# Designing an antibody Fv against TsaE

The target is the tRNA threonylcarbamoyladenosine biosynthesis protein TsaE from Gammaproteobacteria.

Target sequence: MQIKLRNTEATEAFGAELSRLLPHKCLIFLKGQLGAGKTTLVRGLLRAFGHQGAVKSPTYTLVEEYMSNGRAVIHFDLYRLSDPEELEWIGINDYLDQDAVCLIEWPEMGEGFLPEPDLVLTLSVVGQERNLKVETSNLSVKNFLSSVIKQRHTAIL

Starting Fv, numbered sequentially along each chain: VH: QVQLVQSGAEVKKPGSSVKVSCKASGGTSSYYSDSWVRQAPGQGLEWMGRILYIFELANYAQKFQGRVTITADKSTSTAYMELSSLRSEDTAVYYCARIGYAPGSPGTGFEYWGQGTLVTVSS VL: DIQMTQSPSSVSASVGDRVTITCRASQGNYNQLAWYQQTPGKAPKLLIYAASNLQSGVPSRFSGSGSGTDFTLTISSLQPEDFATYYCQQEEAFVETFGPGTKVDIK

Predicted starting complex, target first:
Amino acid sequence: MQIKLRNTEATEAFGAELSRLLPHKCLIFLKGQLGAGKTTLVRGLLRAFGHQGAVKSPTYTLVEEYMSNGRAVIHFDLYRLSDPEELEWIGINDYLDQDAVCLIEWPEMGEGFLPEPDLVLTLSVVGQERNLKVETSNLSVKNFLSSVIKQRHTAIL
Amino acid sequence: QVQLVQSGAEVKKPGSSVKVSCKASGGTSSYYSDSWVRQAPGQGLEWMGRILYIFELANYAQKFQGRVTITADKSTSTAYMELSSLRSEDTAVYYCARIGYAPGSPGTGFEYWGQGTLVTVSS
Amino acid sequence: DIQMTQSPSSVSASVGDRVTITCRASQGNYNQLAWYQQTPGKAPKLLIYAASNLQSGVPSRFSGSGSGTDFTLTISSLQPEDFATYYCQQEEAFVETFGPGTKVDIK
């Protein structure tokens, strides 16, 4: 399913709505080119859980953990991963076993060392807007997107 | 600080419609939602539906499906609830309510409530 | 549809009493349960969010607990201003459901 996100505010709003649709434990892959809005979406989700601080992609640290209002979020950025085996060094499976929403930017860099995700979000740049492709079996997310598409004919947010 | 101000009390005849407004001030984000909750005299709280402001997407409780329409005007920061085919049992106080998304807000639960609008349905 | 029950439907209590109100949901909601206080003639007031988090400005004698389908609001030492009706509320897939309420009356 695909929708358009009109601006940064819409991208953050989508992240905020995900926070209300997701179970406590969920693996999410975030795909898209640099500057496509992956971290903006994560910021929206974290703010909806009550996070008050800055949200930056952990490009150099690989992982950042958050706890807000009883919800755990673990944000990964694999952009600078030189060898997928580095995921074993950080104990990726120990992170993924936690009762947390795990968001992985650049999951393709860890191919072969990541399990199947519950949700794949692909952001692409279209002028000043973003196209968001969503792949999931989660019925709440599917129903939300179907409603947006039906109401807006072209699903522009 | 978000404040929700509703339109005034109304007296309606059975079979007519009512449209209640809820104007917000003090909000800084467009990704919040406004819900509508009613309370008949001596009764509990009953959720009617919501509108997701930025998406202009409404969801309704099954009981009100087909009779309620919730809309928003982003330019005036005003949400509307319209209930059609009114009956005497629709006599109630109608509230708008909002989840807080500001830093330090809970992000869940209705932090902000309007003052309520009494709608009386009588012949 | 989510169905909510509350127990008891009413309770008579004295100032200083410990009051416990329970809420049961027909399905789990990832602990997205809220508690509200309502005094006559006023809008509801949020007390507890996410099952156990105390809302800003709410006295510490109020506490929430529970998970899954069973939740509890506790008032550790009832005060004169606590005589009100209490509602639980949960959200699932953007649908909100309120419990039927529990009235706390002076004995």

Every structure and binding effect described here is a computational prediction rather than a measurement.

## Design 1: VL Q32R

With VL Q32R in CDR-L1, computed binding goes up sharply. The starting Fv cannot be placed reliably on the target, so there are no old contacts to compare. The arginine hydrogen-bonds to target S19 and the backbone of target A48, and rests against target F49. Its reach and hydrogen-bond donors may help settle the pose, despite the like charge of target R20 nearby. This becomes the current lead.

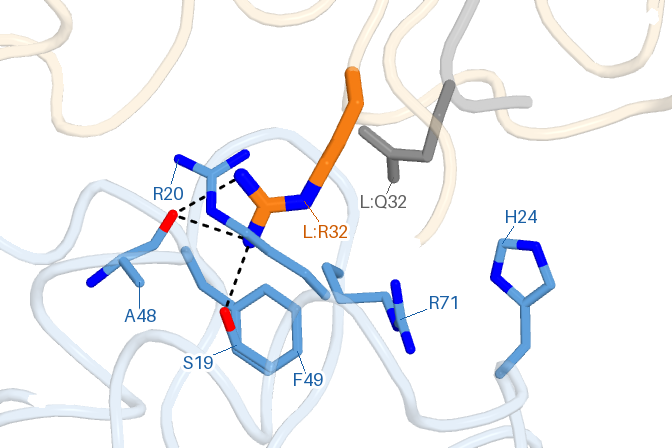
VL Q32R near target S19, R20, A48 and F49, with the old side chain gray, the new one orange and target residues blue. These views use one predicted model apiece and draw its polar contacts as dashes; the description keeps to bonds found in a majority of the models.

## Design 2: VH R50H + S105E

VH R50H + S105E scores far below the current lead. VH R50 in CDR-H2 had formed a salt bridge with target E17, and the backbone of VH S105 in CDR-H3 had hydrogen-bonded to target Q52. Now the model finds no convincing placement for the Fv. Histidine is shorter and mostly neutral, while glutamate adds negative charge, but their effects cannot be separated.

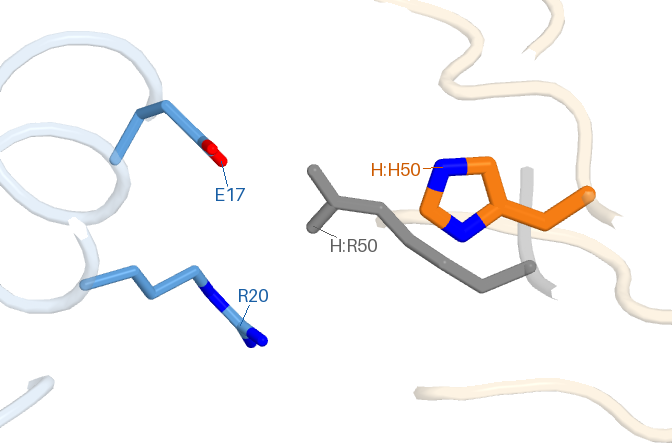
VH R50H with target E17 and R20.

## Design 3: VH L52Y

VH L52Y in CDR-H2 leaves computed binding about level. Tyrosine keeps the leucine's contacts with target E17 and F144 and adds a hydrogen bond to E17. The pose shifts, however, and VH R50 loses its salt bridge to that glutamate. The gains and losses may cancel, and leucine stays.

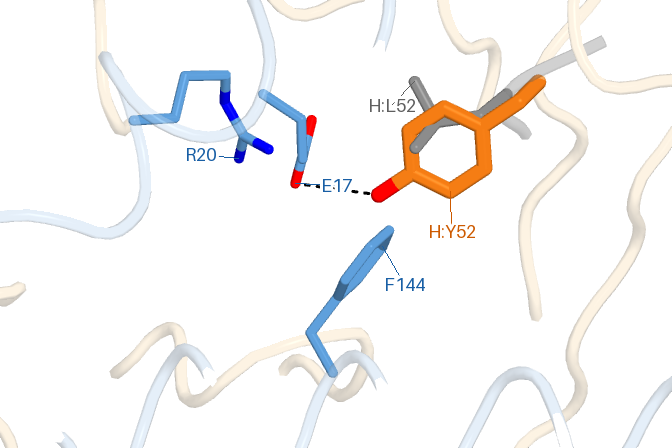
VH L52Y beside target E17, R20 and F144.

## Design 4: VH F55L

Little change in affinity is expected from VH F55L, also in CDR-H2. Phenylalanine lies against a hydrophobic patch of target A13, F14, F144, V148 and L157, whereas leucine touches only target E17. As the Fv shifts, VH L57 reaches target V148 and VL F94 reaches target E17, which may compensate. The edit is not carried forward.

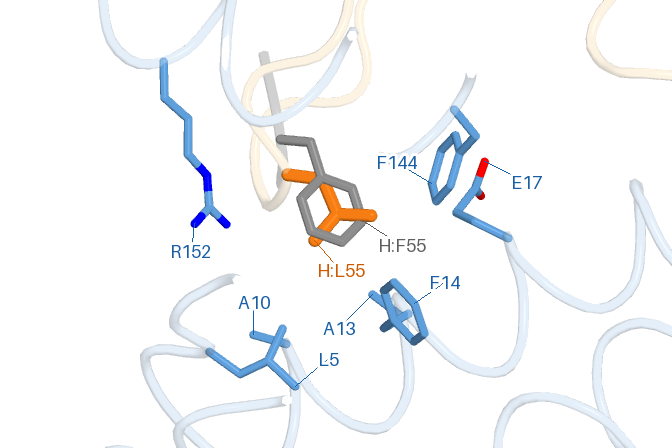
VH F55L among target A13, F14, E17 and F144.

## Design 5: VH L57F

VH L57F is expected to enhance affinity greatly. This CDR-H2 leucine touched target F144 and S147, and phenylalanine extends the contact along the same helix to V148 and Q151. The broader ring probably covers that surface better. VH I54 also gains contact with target F14, while the salt bridge from VH R50 to target E17 disappears, so it seems dispensable. This is the new current lead.

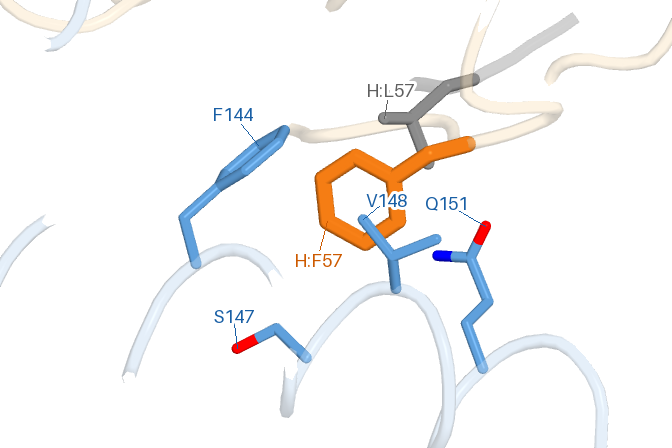
VH L57F alongside target F144, S147, V148 and Q151.

## Design 6: VH S105N + P106Y

The CDR-H3 pair VH S105N + P106Y scores above the current lead. Position 105 gives up its backbone hydrogen bond to target Q52, but the tyrosine lies over target A48 and G50, where proline had no lasting contact. VH I51, Y53 and E56 also gain contacts with A155 or I156 in the target's C-terminal tail. The tyrosine is a plausible contributor, though it is not tested alone. Both edits join the current lead.

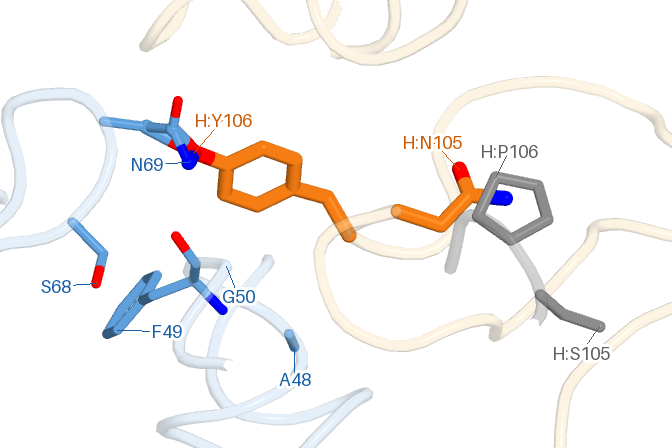
VH S105N + P106Y near target A48, F49 and G50, with the old binder laid onto the new pose.

## Design 7: VH P103S + Y106N

Computed binding goes down with VH P103S + Y106N. Neither residue at VH 103 holds a contact with the target. Asparagine at VH 106 touches target F49 in place of A48 and G50, and the tail contacts gained in design 6 vanish. This fits a useful role for the ring, although removing the proline could also loosen CDR-H3. The current lead stands.

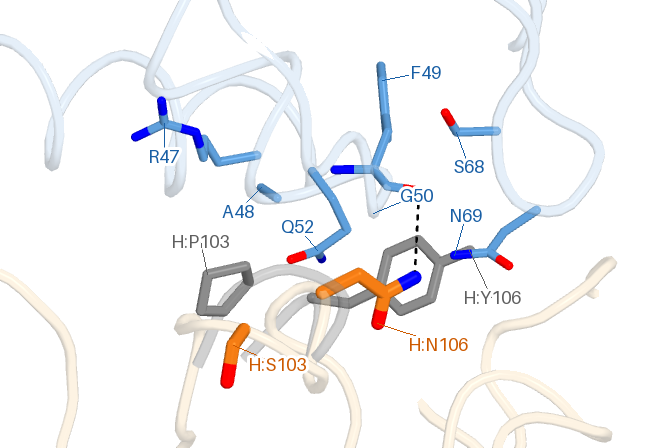
VH P103S + Y106N with target A48, F49 and G50.

## Design 8: VH Y32G + VL F94Y

VH Y32G + VL F94Y is expected to reduce affinity substantially. In CDR-H1, glycine gives up the tyrosine's contacts with target A13, A16 and E17. In CDR-L3, the new tyrosine keeps the phenylalanine's contacts with target L21 and F144 but loses E17 and R20. The pose shifts too, and either edit could be responsible. Neither is kept.

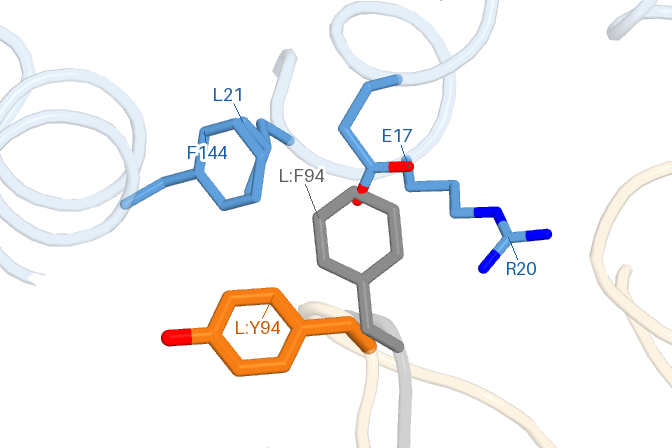
VL F94Y among target E17, R20, L21 and F144.

## Design 9: VH Y32V

On its own, VH Y32V scores below the current lead. Valine still touches target E17 but no longer reaches A13 or A16. Those alanines leave a shallow helical face that a broad ring presumably covers better than a short, branched side chain. Tyrosine stays.

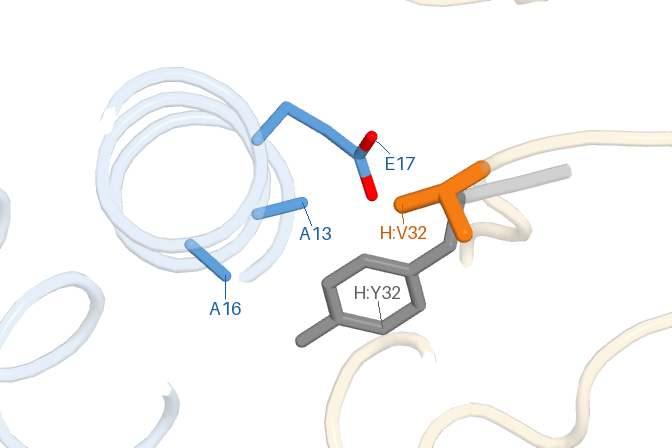
VH Y32V facing target A13, A16 and E17.

## Design 10: VH I54L + P103N

For VH I54L + P103N, computed binding goes down steeply. The CDR-H2 isoleucine nestles against target A10, A13 and F14, while leucine meets only target E9. VH Y31 also loses its hydrogen bond to target N7, and VH 103 remains out of contact. Side-chain branching may matter here, but so may the lost proline, and both edits are dropped.

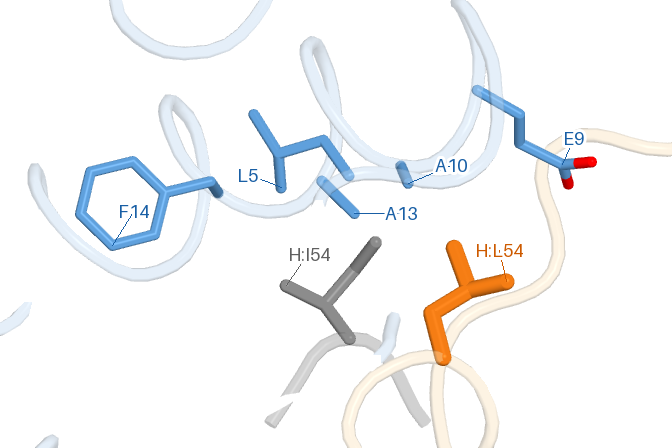
VH I54L near target E9, A10, A13 and F14.

## Design 11: VH F57S

A large drop in computed binding follows VH F57S. Serine loses target F144 and S147 and merely grazes V148, Q151 and A155. The backbone hydrogen bond from VH A58 to target Q151 goes too, as does the hold of VL Y30 on target H24. Together with design 5, this suggests that the position needs a large hydrophobic surface, so phenylalanine remains.

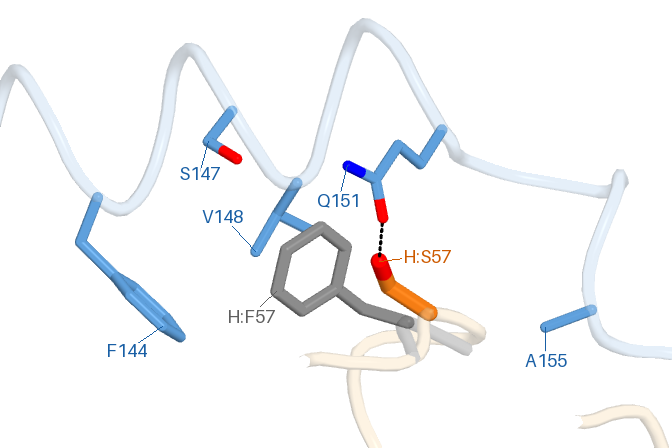
VH F57S with target F144, S147, V148, Q151 and A155.

## Design 12: VH A58T

VH A58T in CDR-H2 scores well below the current lead. Threonine keeps the alanine's backbone hydrogen bond to target Q151 and adds one through its side chain. The contacts do not explain the loss, and alanine is retained.

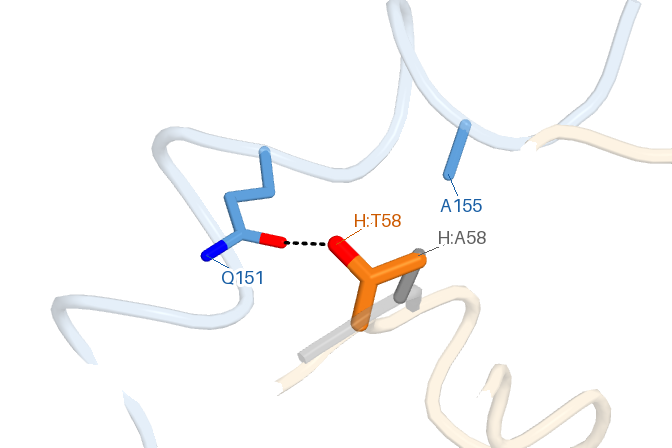
VH A58T beside target Q151 and A155.

## Design 13: VL Y30R

VL Y30R in CDR-L1 is expected to reduce affinity markedly. Tyrosine hydrogen-bonds to target H24 and leans on both H24 and R71. Arginine loses those interactions and brings its positive charge close to R71, a likely source of repulsion. Several VH contacts with the target's tail also disappear, and the edit is discarded.

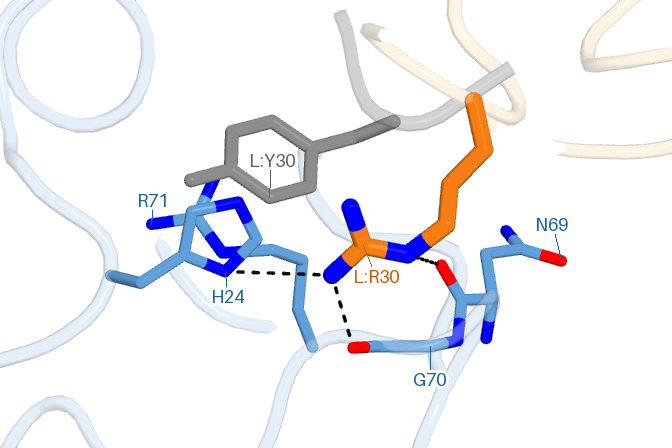
VL Y30R near target H24 and R71.

## Design 14: VH T108I

VH T108I scores about the same as the current lead. Neither side chain at this CDR-H3 position stays in touch with the target, so the added hydrophobic surface probably has nothing there to bury against. Threonine stays.

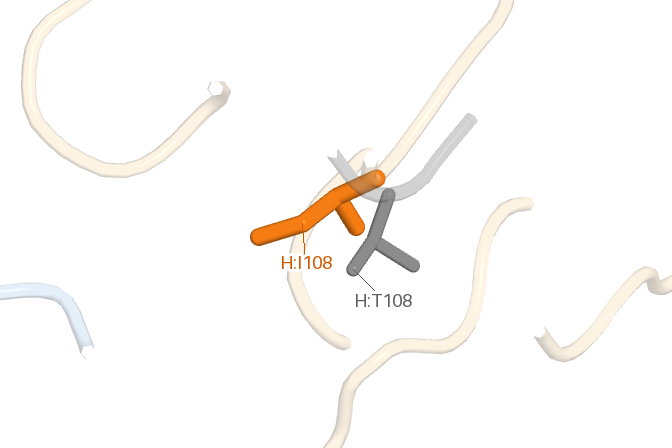
VH T108I, with no target residue close enough to draw.

## Design 15: VH Y31I

With VH Y31I in CDR-H1, computed binding goes down a long way. Tyrosine hydrogen-bonds to target N7 and sits against target E9 and A10. Isoleucine, shorter and without a hydroxyl, keeps none of this. A new salt bridge between VH E56 and target R152 apparently cannot compensate, and the current lead is unchanged.

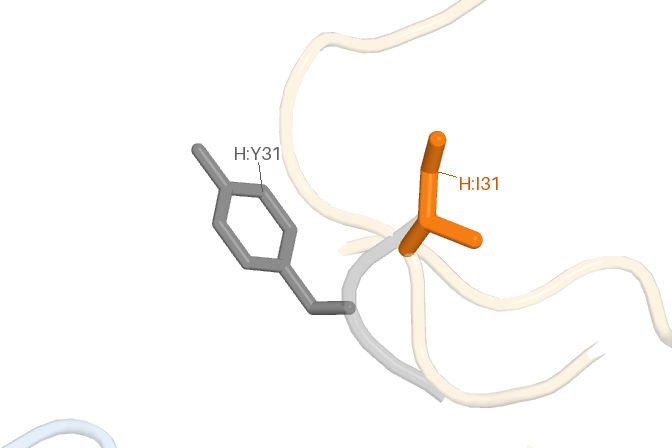
VH Y31I with the old binder laid onto the new pose and no target residue close enough to draw.

## Design 16: VL F94I

VL F94I scores far below the current lead. Phenylalanine spans target E17, R20, L21 and F144, bridging two helices, whereas isoleucine reaches only F144. VH Y31 also slips off target N7 and A10, although VH R50 regains its salt bridge. As the tyrosine in design 8 also lost contacts, the fit seems to depend on the plain phenyl ring, which is kept.

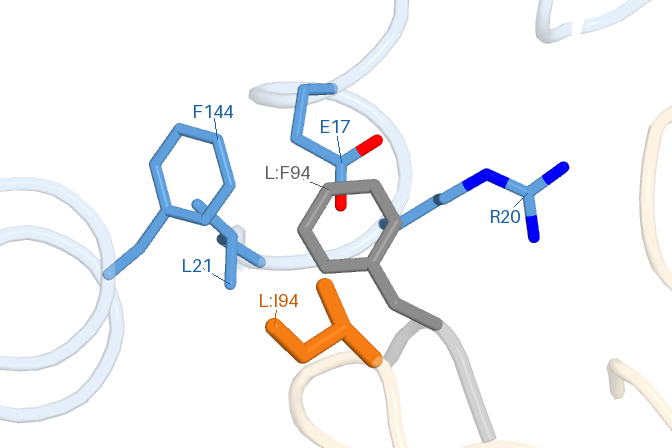
VL F94I with target E17, R20, L21 and F144.

## Design 17: VH Y32D

VH Y32D is expected to reduce affinity severely. Aspartate loses the tyrosine's contacts with target A13, A16 and E17, and VH Y31 again lets go of target N7. Like valine, it is probably too small to cover this face, and its negative charge near E17 may explain why it fares worse. The edit is not adopted.

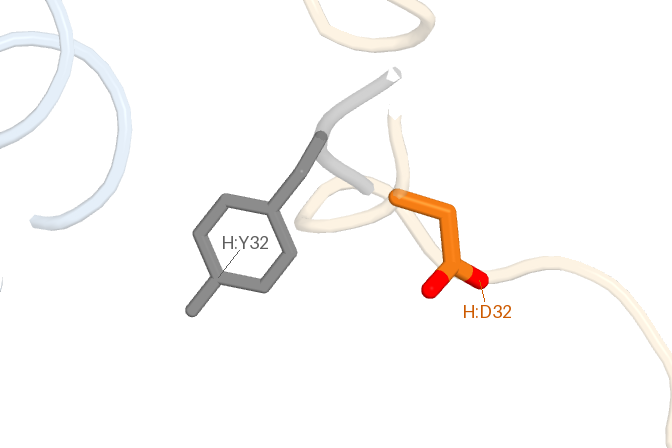
VH Y32D with the old binder laid onto the new pose and no target residue close enough to draw.

## What TsaE wants from a binder

The best design overall is design 6, carrying VL Q32R and VH L57F + S105N + P106Y. It scores far above the starting Fv and has a confidently predicted interface.

Final Fv: VH: QVQLVQSGAEVKKPGSSVKVSCKASGGTSSYYSDSWVRQAPGQGLEWMGRILYIFEFANYAQKFQGRVTITADKSTSTAYMELSSLRSEDTAVYYCARIGYAPGNYGTGFEYWGQGTLVTVSS VL: DIQMTQSPSSVSASVGDRVTITCRASQGNYNRLAWYQQTPGKAPKLLIYAASNLQSGVPSRFSGSGSGTDFTLTISSLQPEDFATYYCQQEEAFVETFGPGTKVDIK

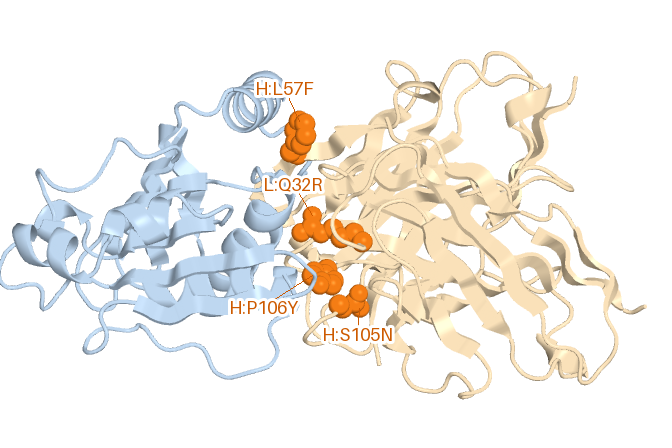
The whole final complex, with the target pale blue, the Fv pale orange and side chains that differ from the start as orange spheres.

The predictions favor aromatic side chains spread across the target's helices. VH F57 covers the stretch from target F144 to Q151, and VL F94 bridges target L21 and F144. VH Y32 lies over target A13 and A16, while VH I54 and F55 meet the hydrophobic patch around target F14. Leucine is tolerated at VH 55 in an earlier lead, and the evidence for VH I54 and Y106 comes only from paired edits.

At the edges, the models favor tyrosines that both cover surface and hydrogen-bond, with VH Y31 at target N7 and VL Y30 at target H24. Arginine at VL 32 is strongly preferred to glutamine, even beside target R20, which forms salt bridges with VL E91 and E96. CDR-H2 and the nearby VH framework hold the target's tail, partly through backbone hydrogen bonds from VH A72, though those framework positions are untested.

The predictions argue against shrinking the rings at VH 31, 32 and 57 or VL 94, and against placing an acid at VH 32 near target E17 or arginine at VL 30 near target R71. An extra hydrogen bond is no guarantee of better computed binding: it brings no net gain at VH 52, and at VH 58 alanine is clearly favored over threonine.